# Reshaping a nanobody against a molecular chaperone

The target is a molecular chaperone, or possibly one domain of it. The starting nanobody sits on a helical surface where a hydrophobic patch adjoins a cluster of arginines.

Target sequence: MTRKTIVSTVEVLGQSDTYTLRELCERGGVNAEFIIELVSYGVIAPVEERPAHQWQFDTLALARLSRAMRLQRDLQLNLPGLAMSLDLLDEVNELRREVARLNQQLSRLIAD

Starting nanobody: EVQLVESGGGLVQAGGSLRLSCVASGIDVGLDVLAWYRQPPGNERDWVATILLGFTSYADSVKGRFTVSRDNAKNTLYLQMNSLEPEDTATYYCWDDYADIWGQGTLVTVSS

A model of the two together, with the target as the first chain:
């Protein structure tokens, strides 16, 4: 049994890649007006504050967009509710990563 | 119920091709971040490829040989593996970020 074999590589994916609003709409099938609203409510954020036609979104923002779209469909949240829910989920995920890191450190100490 | 089921693995000669399938239930292949991982015998699970809102990324070791795709109508993720090498021998898993679940895997053996 390997308790340390699960590796999340989401942070590695597309570290240098960014995507414009146009690319998200054309390839991702996402409505531009919806993305603009999500940015205005702080649900997702471009890499830098710029006019919308110059926005660039990194892969972490796209993952958050994916989760936002799934949550809105499943729970029918309004935008403030969606923003709060995503912030809470980010906090939960960060705490879970911290617990996993600490457990890994403990496992190494016990093995020694 | 939330479930991922991989299939399509088997024995193939070096230079050959296989297409793996990952059939999903309770998961949205069109919205979720989905990835392929592989675990070579006696080794840890390695990232292979990811699809996020139609954008794909690949590990350097498989670029140009492997292609991720999806069929939203069948809620199925695919991995087309071409020019297979013995080093590609592994159990292949699909993973969904939203539900944080794994399939049970499908074994690919590439003989020389």
């Amino acid at each position: 049994m390997t308790r340390k074999t699960i590796v999340s590589t989401v942070e590695v994916l597309g570290q240098s890649d960014t995507y414009t609003l146009r690319e998200l709409c054309e390839r991702g099938g996402v409505n531009a007006e919806f993305i603009i609203e999500l940015v205005s409510y702080g649900v997702i954020a471009p890499v830098e504050e710029r006019p919308a036609h110059q926005w660039q979104f990194d892969t972490l923002a796209l993952a958050r967009l994916s989760r936002a779209m799934r949550l809105q469909r499943d729970l029918q949240l309004n935008l403030p509710g969606l923003a709060m829910s995503l912030d809470l989920l980010d906090e939960v995920n960060e705490l879970r990563r911290e617990v996993a890191r600490l457990n890994q450190q403990l496992s190494r100490l016990i093995a020694d | 119920e939330v479930q991922l089921v991989e299939s399509g693995g088997g024995l193939v000669q070096a230079g050959g091709s296989l297409r793996l399938s990952c059939v999903a239930s309770g998961i949205d292949v069109g919205l979720d971040v989905l990835a392929w991982y592989r675990q070579p015998p006696g080794n840890e699970r390695d990232w292979v490829a990811t699809i996020l809102l139609g954008f794909t990324s690949y590990a350097d070791s498989v670029k140009g040989r492997f292609t991720v795709s999806r069929d939203n109508a069948k809620n199925t993720l695919y991995l087309q593996m071409n020019s297979l090498e013995p080093e590609d021998t592994a159990t292949y898993y699909c993973w969904d970020d939203y539900a944080d679940i794994w399939g049970q895997g499908t074994l690919v053996t590439v003989s020389s």

All structures and outcomes here come from computational prediction, with nothing measured at the bench. Numbering is sequential along each chain, not by an antibody scheme. Substitutions are always in the binder, and each trial is compared with the parent, the best design so far.

## Trial 1: D28W/F55Y/D97Q/Y98L

Binder D28 and D97 form salt bridges with target R73 and R67, respectively. Binder F55 nestles among target Y19, L24, R27 and L62, while Y98 lies against target R67, R70 and L71. Replacing all four is predicted to destabilize the complex severely. No reliable pose emerges; the removed acids may matter, but the effects cannot be separated.

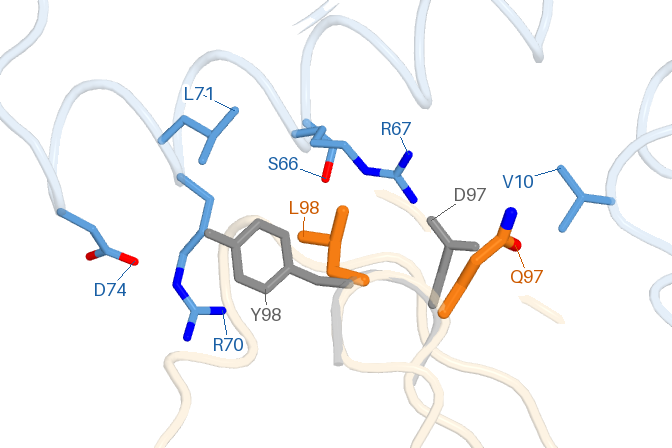
Y98L and D97Q near target R67, R70 and L71, with old side chains gray, new ones orange and target residues blue. Only one of the repeated predictions is pictured each time, with dashes for its possible hydrogen bonds; the text goes by what most predictions agree on, which may be fewer bonds.

## Trial 2: L31S/F55V

In CDR1, L31 touches target M69 and R70 and makes a backbone hydrogen bond to target S66; in CDR2, F55 covers the hydrophobic patch. The variant scores below the parent, and its placement is uncertain. Both side chains shrink, probably burying less nonpolar surface.

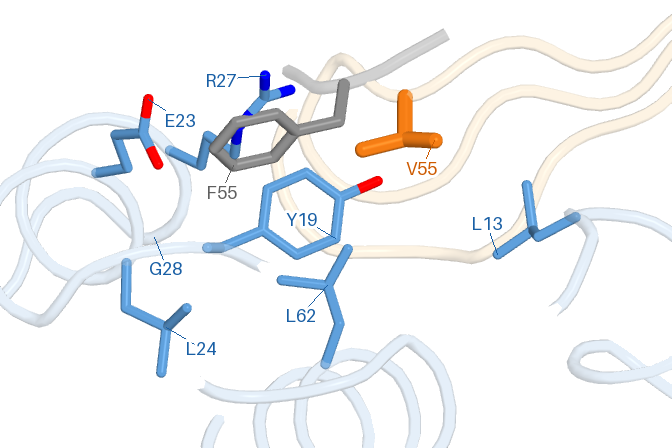
F55V beside target Y19, L24, R27 and L62.

## Trial 3: L53G/F55K

Binder L53 rests on target L65, next to the patch under F55. This pair of substitutions is expected to give a much weaker binder. There is no dependable pose, but removing one hydrophobic side chain and putting a charge in place of another plausibly undermines CDR2's hold.

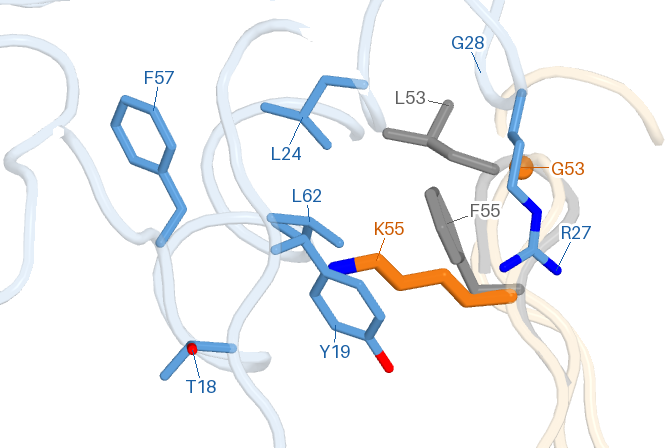
F55K and L53G near target Y19, L24, R27 and L62.

## Trial 4: D28L/T50F/L52F/S57T

Binder D28 pairs with target R73, L52 contacts target L62 and A63, and T50 and S57 graze target L13. Together the substitutions are predicted to impair binding. Two added rings might crowd CDR2, though the geometry is too uncertain to tell.

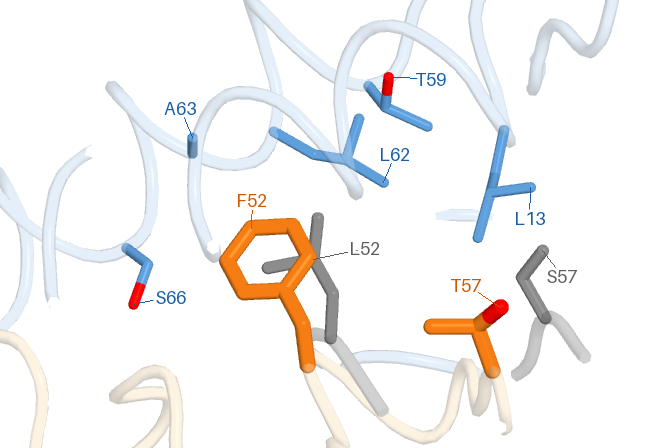
L52F and S57T near target L13, T59, L62 and A63.

## Trial 5: L31V/L53E

Both binder leucines meet nonpolar partners, L31 at target M69 and L53 at target L65. The variant scores far below the parent, with no trustworthy pose. Burying glutamate against leucine would be costly, and the shorter valine may contribute too.

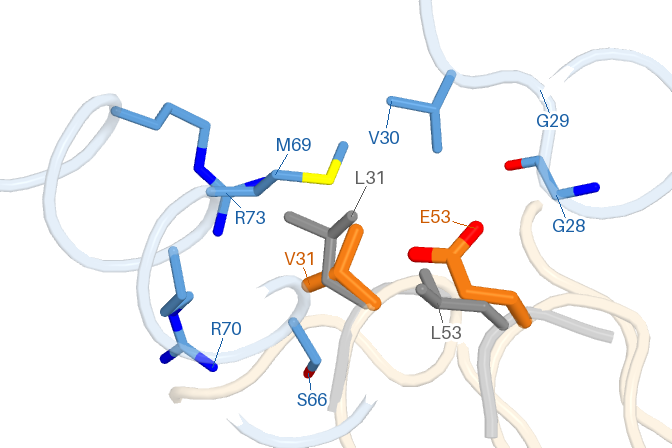
L31V and L53E near target V30, S66, M69 and R70.

## Trial 6: D100R

D100, in CDR3, has no consistent partner on the target. Arginine here is predicted to improve binding, and the variant becomes the parent. R100 hydrogen-bonds to the backbone of target V7. Binder Y37, W47 and S57 also gain contacts with target V7, G14 and L13, respectively, so the benefit seems to come from engaging the target's N-terminal stretch.

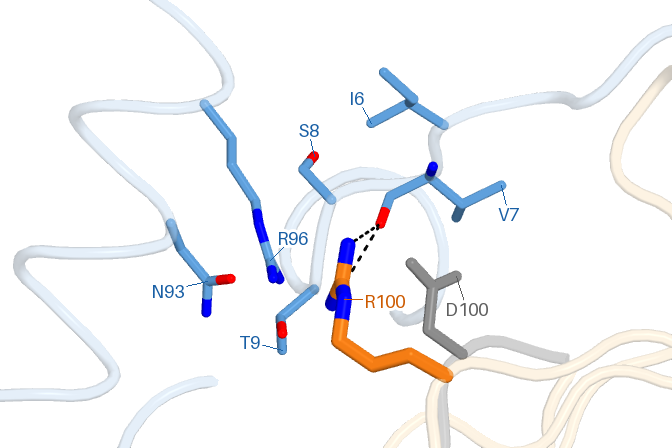
D100R beside target I6, V7 and R96.

## Trial 7: T50S

Binder T50 now leans on target V12 and hydrogen-bonds to its backbone. Removing its methyl group is predicted to diminish binding. Serine keeps both interactions and also touches target L13, so the local contacts do not explain the result. The cost may lie elsewhere, as binder V33 and L52 both lose target A63.

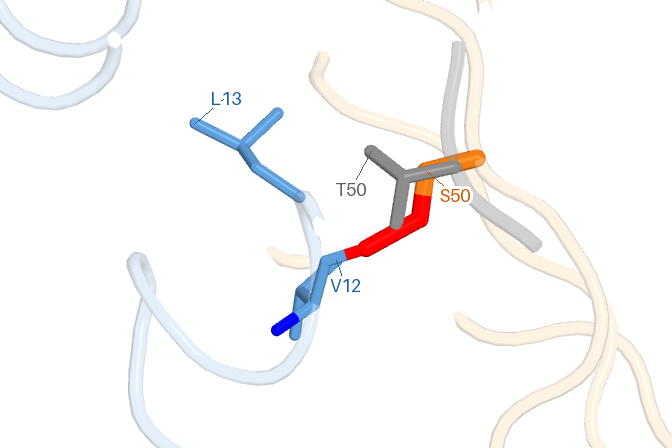
T50S beside target V12 and L13.

## Trial 8: L52N/L53S

These adjacent CDR2 leucines cover target L62, A63 and L65. Making both polar is predicted to destabilize the complex greatly. The pose is unresolved, but asparagine and serine are probably poor partners for that oily helical surface.

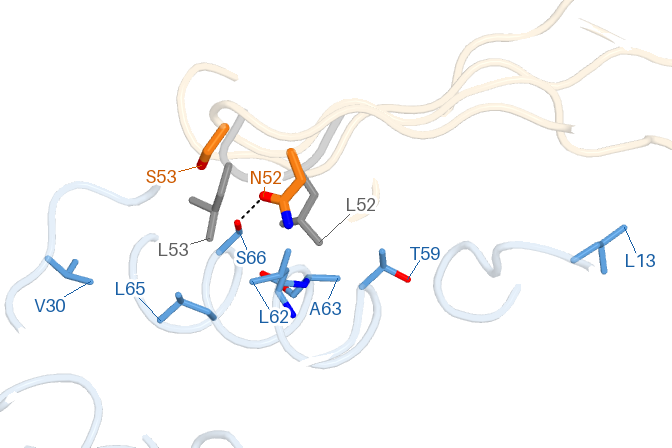
L52N and L53S near target L62, A63 and L65.

## Trial 9: D28K/S57F

Binder D28 touches target R70 and forms a salt bridge with R73, while S57 hydrogen-bonds to the backbone of target L13. The variant is expected to be a stronger binder, and both substitutions carry forward. F57 settles against target L13, Y19 and T59, and K28 makes a backbone hydrogen bond to target R73. Wider hydrophobic coverage may outweigh the lost salt bridge, although neither substitution is tested alone.

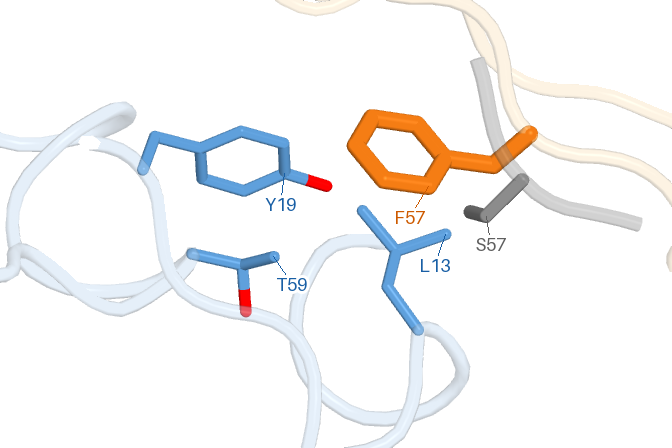
S57F among target L13, Y19 and T59.

## Trial 10: L31H/L53I/F55E/Y98G

Binder L31, L53 and F55 cover nonpolar surface around target M69, L65 and L62, while Y98 now hydrogen-bonds to target S66 and the backbone of A63 and R67. The combination is predicted to impair binding sharply, leaving no clear pose. Losing two rings and bringing an acid near target E23 are likely liabilities.

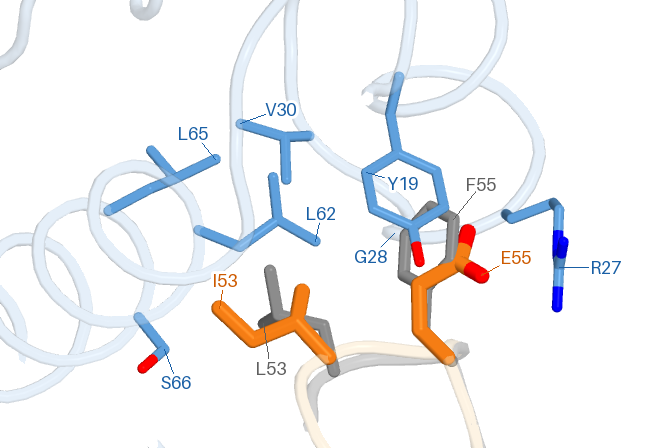
F55E and L53I near target Y19, R27, L62 and L65.

## Trial 11: L31F/Y98L

Binder L31 contacts target M69, R70 and R73, and Y98 lies along target S66, R67 and R70. This variant scores below the parent. F31 only brushes target R73 and D74, while L98 keeps target R70 but none of tyrosine's hydrogen bonds, suggesting a looser fit along the helix.

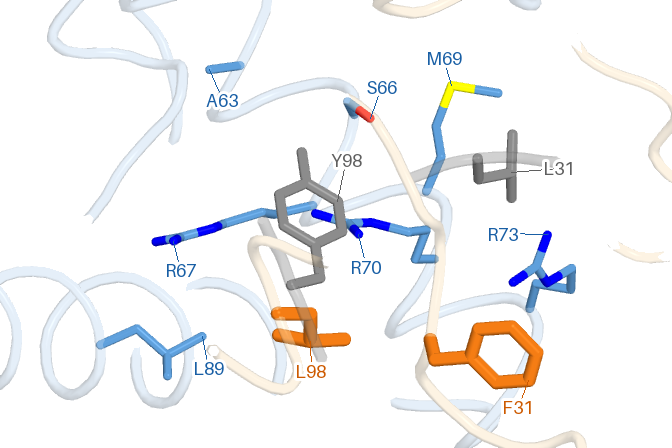
Y98L and L31F near target S66, R67, R70 and R73.

## Trial 12: Y98L

Here binder Y98, with its hydrogen bonds to target A63, S66 and R67, changes alone. Leucine is predicted to diminish binding. It reaches target R67, R70 and L89, and binder D96 and D97 gain salt bridges, but in this parent these apparently do not repay the lost bonds.

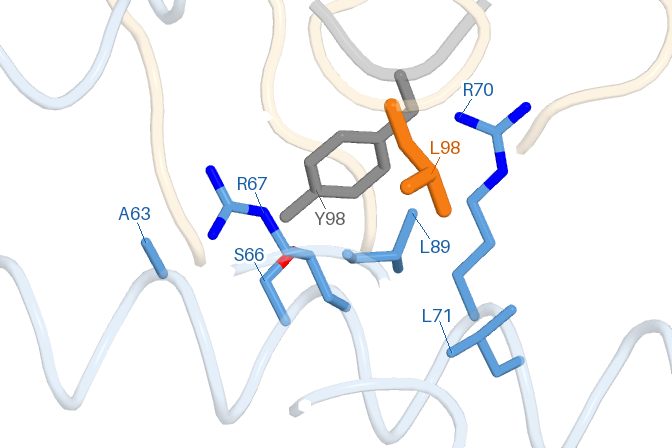
Y98L among target S66, R67, R70 and L89.

## Trial 13: V33R/L53G/F57S/R100E

Binder V33 touches target T9 and V10, L53 and F57 flank the hydrophobic patch, and R100 bonds to the backbone of target I6 and V7. A far weaker binder is expected, and no orientation is convincing. Stripping two hydrophobic side chains and reversing R100's charge could loosen both regions at once.

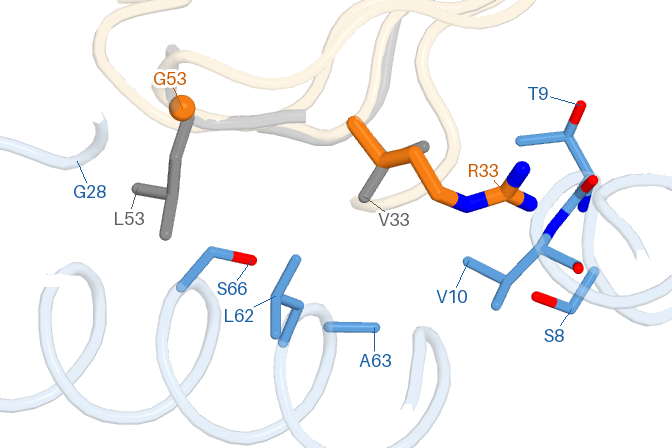
V33R and L53G near target T9, V10, L62 and S66.

## Trial 14: K28S/F55H/F57Y/R100K

Binder K28 has a backbone hydrogen bond to target R73, both phenylalanines touch target Y19, and R100 holds the target's N-terminal backbone. Though mostly conservative, the substitutions are predicted to destabilize the complex markedly. Without a credible pose, one can only suspect that more polar rings suit the patch poorly.

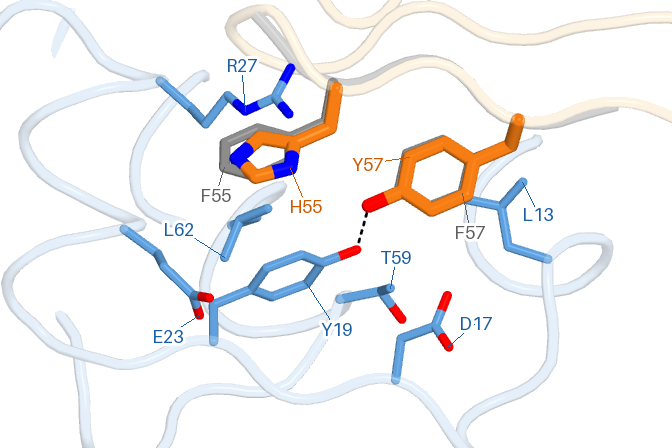
F55H and F57Y near target Y19, R27, T59 and L62.

## Trial 15: I27S/D32G/L53D/D97E

Binder I27 skims target R70, with which D32 forms a salt bridge. L53 meets target L65 and S66, and D97 hydrogen-bonds to target S8 and T9. The variant scores well below the parent and cannot be placed reliably. Removing the bridge and putting charge on nonpolar surface are both plausible causes.

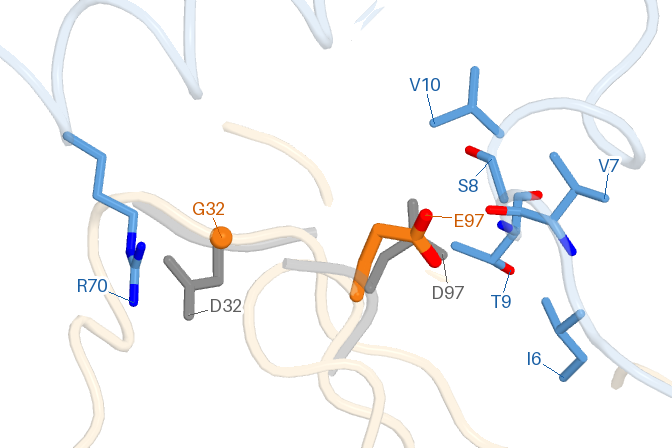
D97E and D32G near target S8, T9 and R70.

## Trial 16: G30Q/L31F/V33M/Y98L

Binder G30 has no regular contact, V33 touches target T9 and V10, and L31 and Y98 flank target R70. The set is predicted to boost binding and gives the new parent. F31 rests on target M69 and M33 on target V10, each making a backbone hydrogen bond to target S66. L98 contacts target R67, R70 and L89.

Since L31F/Y98L scores below the same parent in trial 11, adding G30Q/V33M makes the difference, perhaps by reseating CDR1. Q30 merely grazes target G28 and G29, but its effect cannot be separated from that of M33.

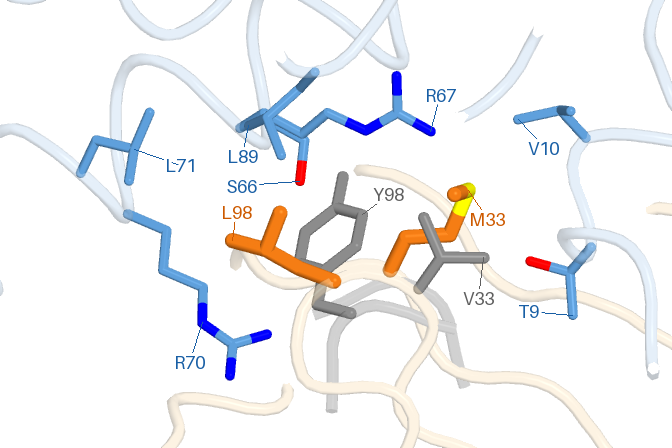
Y98L and V33M near target V10, S66, R67 and L89.

## Trial 17: F55Y

Binder F55 is surrounded by target Y19, E23, L24, R27 and L62. Adding a single hydroxyl is predicted to impair binding severely. Tyrosine hydrogen-bonds to the backbone of target E23 but loses target L24, and binder L98 leaves target L89. The pocket seems to fit phenylalanine too closely to accept a polar tip, even one that finds a partner.

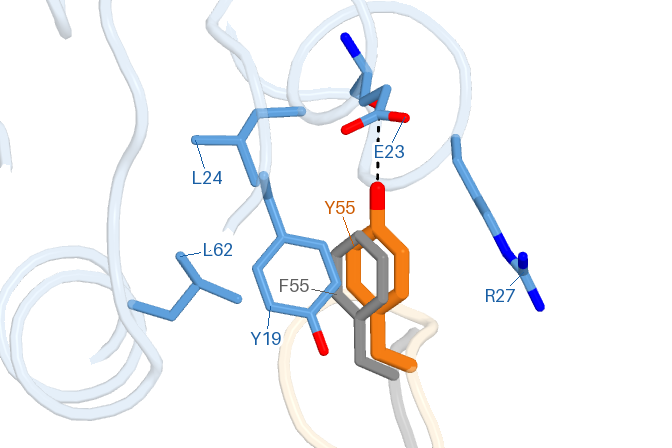
F55Y among target Y19, E23, L24, R27 and L62.

## Trial 18: D32Q/M33W/G54Y/F57L

Binder D32 bridges target R70 and R73, M33 touches target V10, G54 makes a backbone hydrogen bond to target R27, and F57 covers target Q15, Y19 and T59. The variant is expected to be a much weaker binder. Its pose is undetermined, but lost charge pairing and crowding by two bulky rings could each contribute.

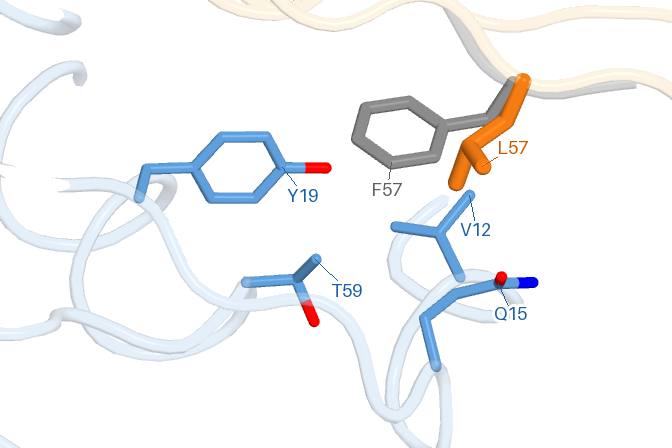
F57L near target Q15, Y19 and T59.

## Trial 19: K28S/R100V

Binder K28 lies against target R73, and R100 bonds to the backbone of target I6 while sitting near the like-charged target R96. Shortening both is predicted to destabilize the complex. S28 scarcely reaches target R73, V100 has no lasting contact, and binder D32 loses its salt bridge to target R70. Reach may matter more here than relief from charge repulsion.

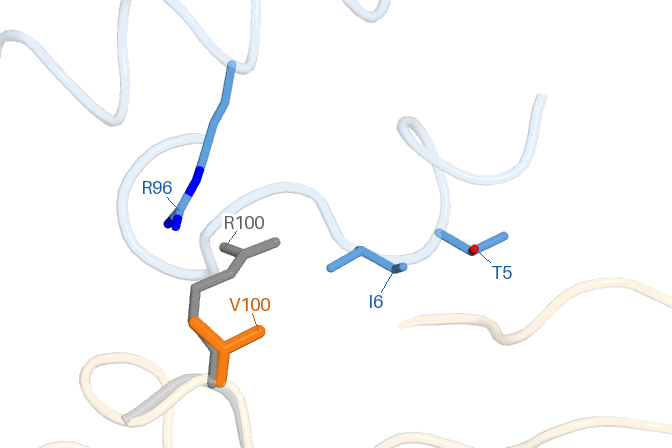
R100V near target T5, I6 and R96.

## What this target wants from a binder

The best design comes from trial 16. It carries D28K/G30Q/L31F/V33M/S57F/Y98L/D100R and scores far above the start, with a confidently predicted interface.

Final nanobody: EVQLVESGGGLVQAGGSLRLSCVASGIKVQFDMLAWYRQPPGNERDWVATILLGFTFYADSVKGRFTVSRDNAKNTLYLQMNSLEPEDTATYYCWDDLARIWGQGTLVTVSS

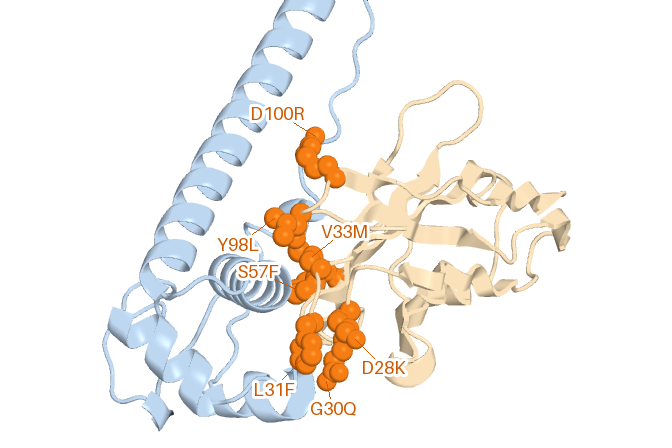
The final complex, with the target pale blue, the binder pale orange and side chains that differ from the start as orange spheres.

The predictions favor a hydrophobic CDR2: F55 in the pocket between target Y19, L24 and L62, leucines at 52 and 53 along the helix, and F57 by target Y19 and T59. The evidence is clearest for F55, where even tyrosine is heavily penalized. At binder position 50, threonine is preferred to serine.

Around that core, the favored design sets acids at 32, 96 and 97 against target R67, R70 and R73, and uses R100 to reach the target's N-terminal backbone, alongside framework contacts. F31 and L98 are favored only in company with Q30 and M33; without those CDR1 changes, tyrosine is preferred at 98.

The predictions argue against making the CDR2 hydrophobes smaller or more polar, removing the charge at 32, or shortening R100, although these warnings rest mostly on combined substitutions.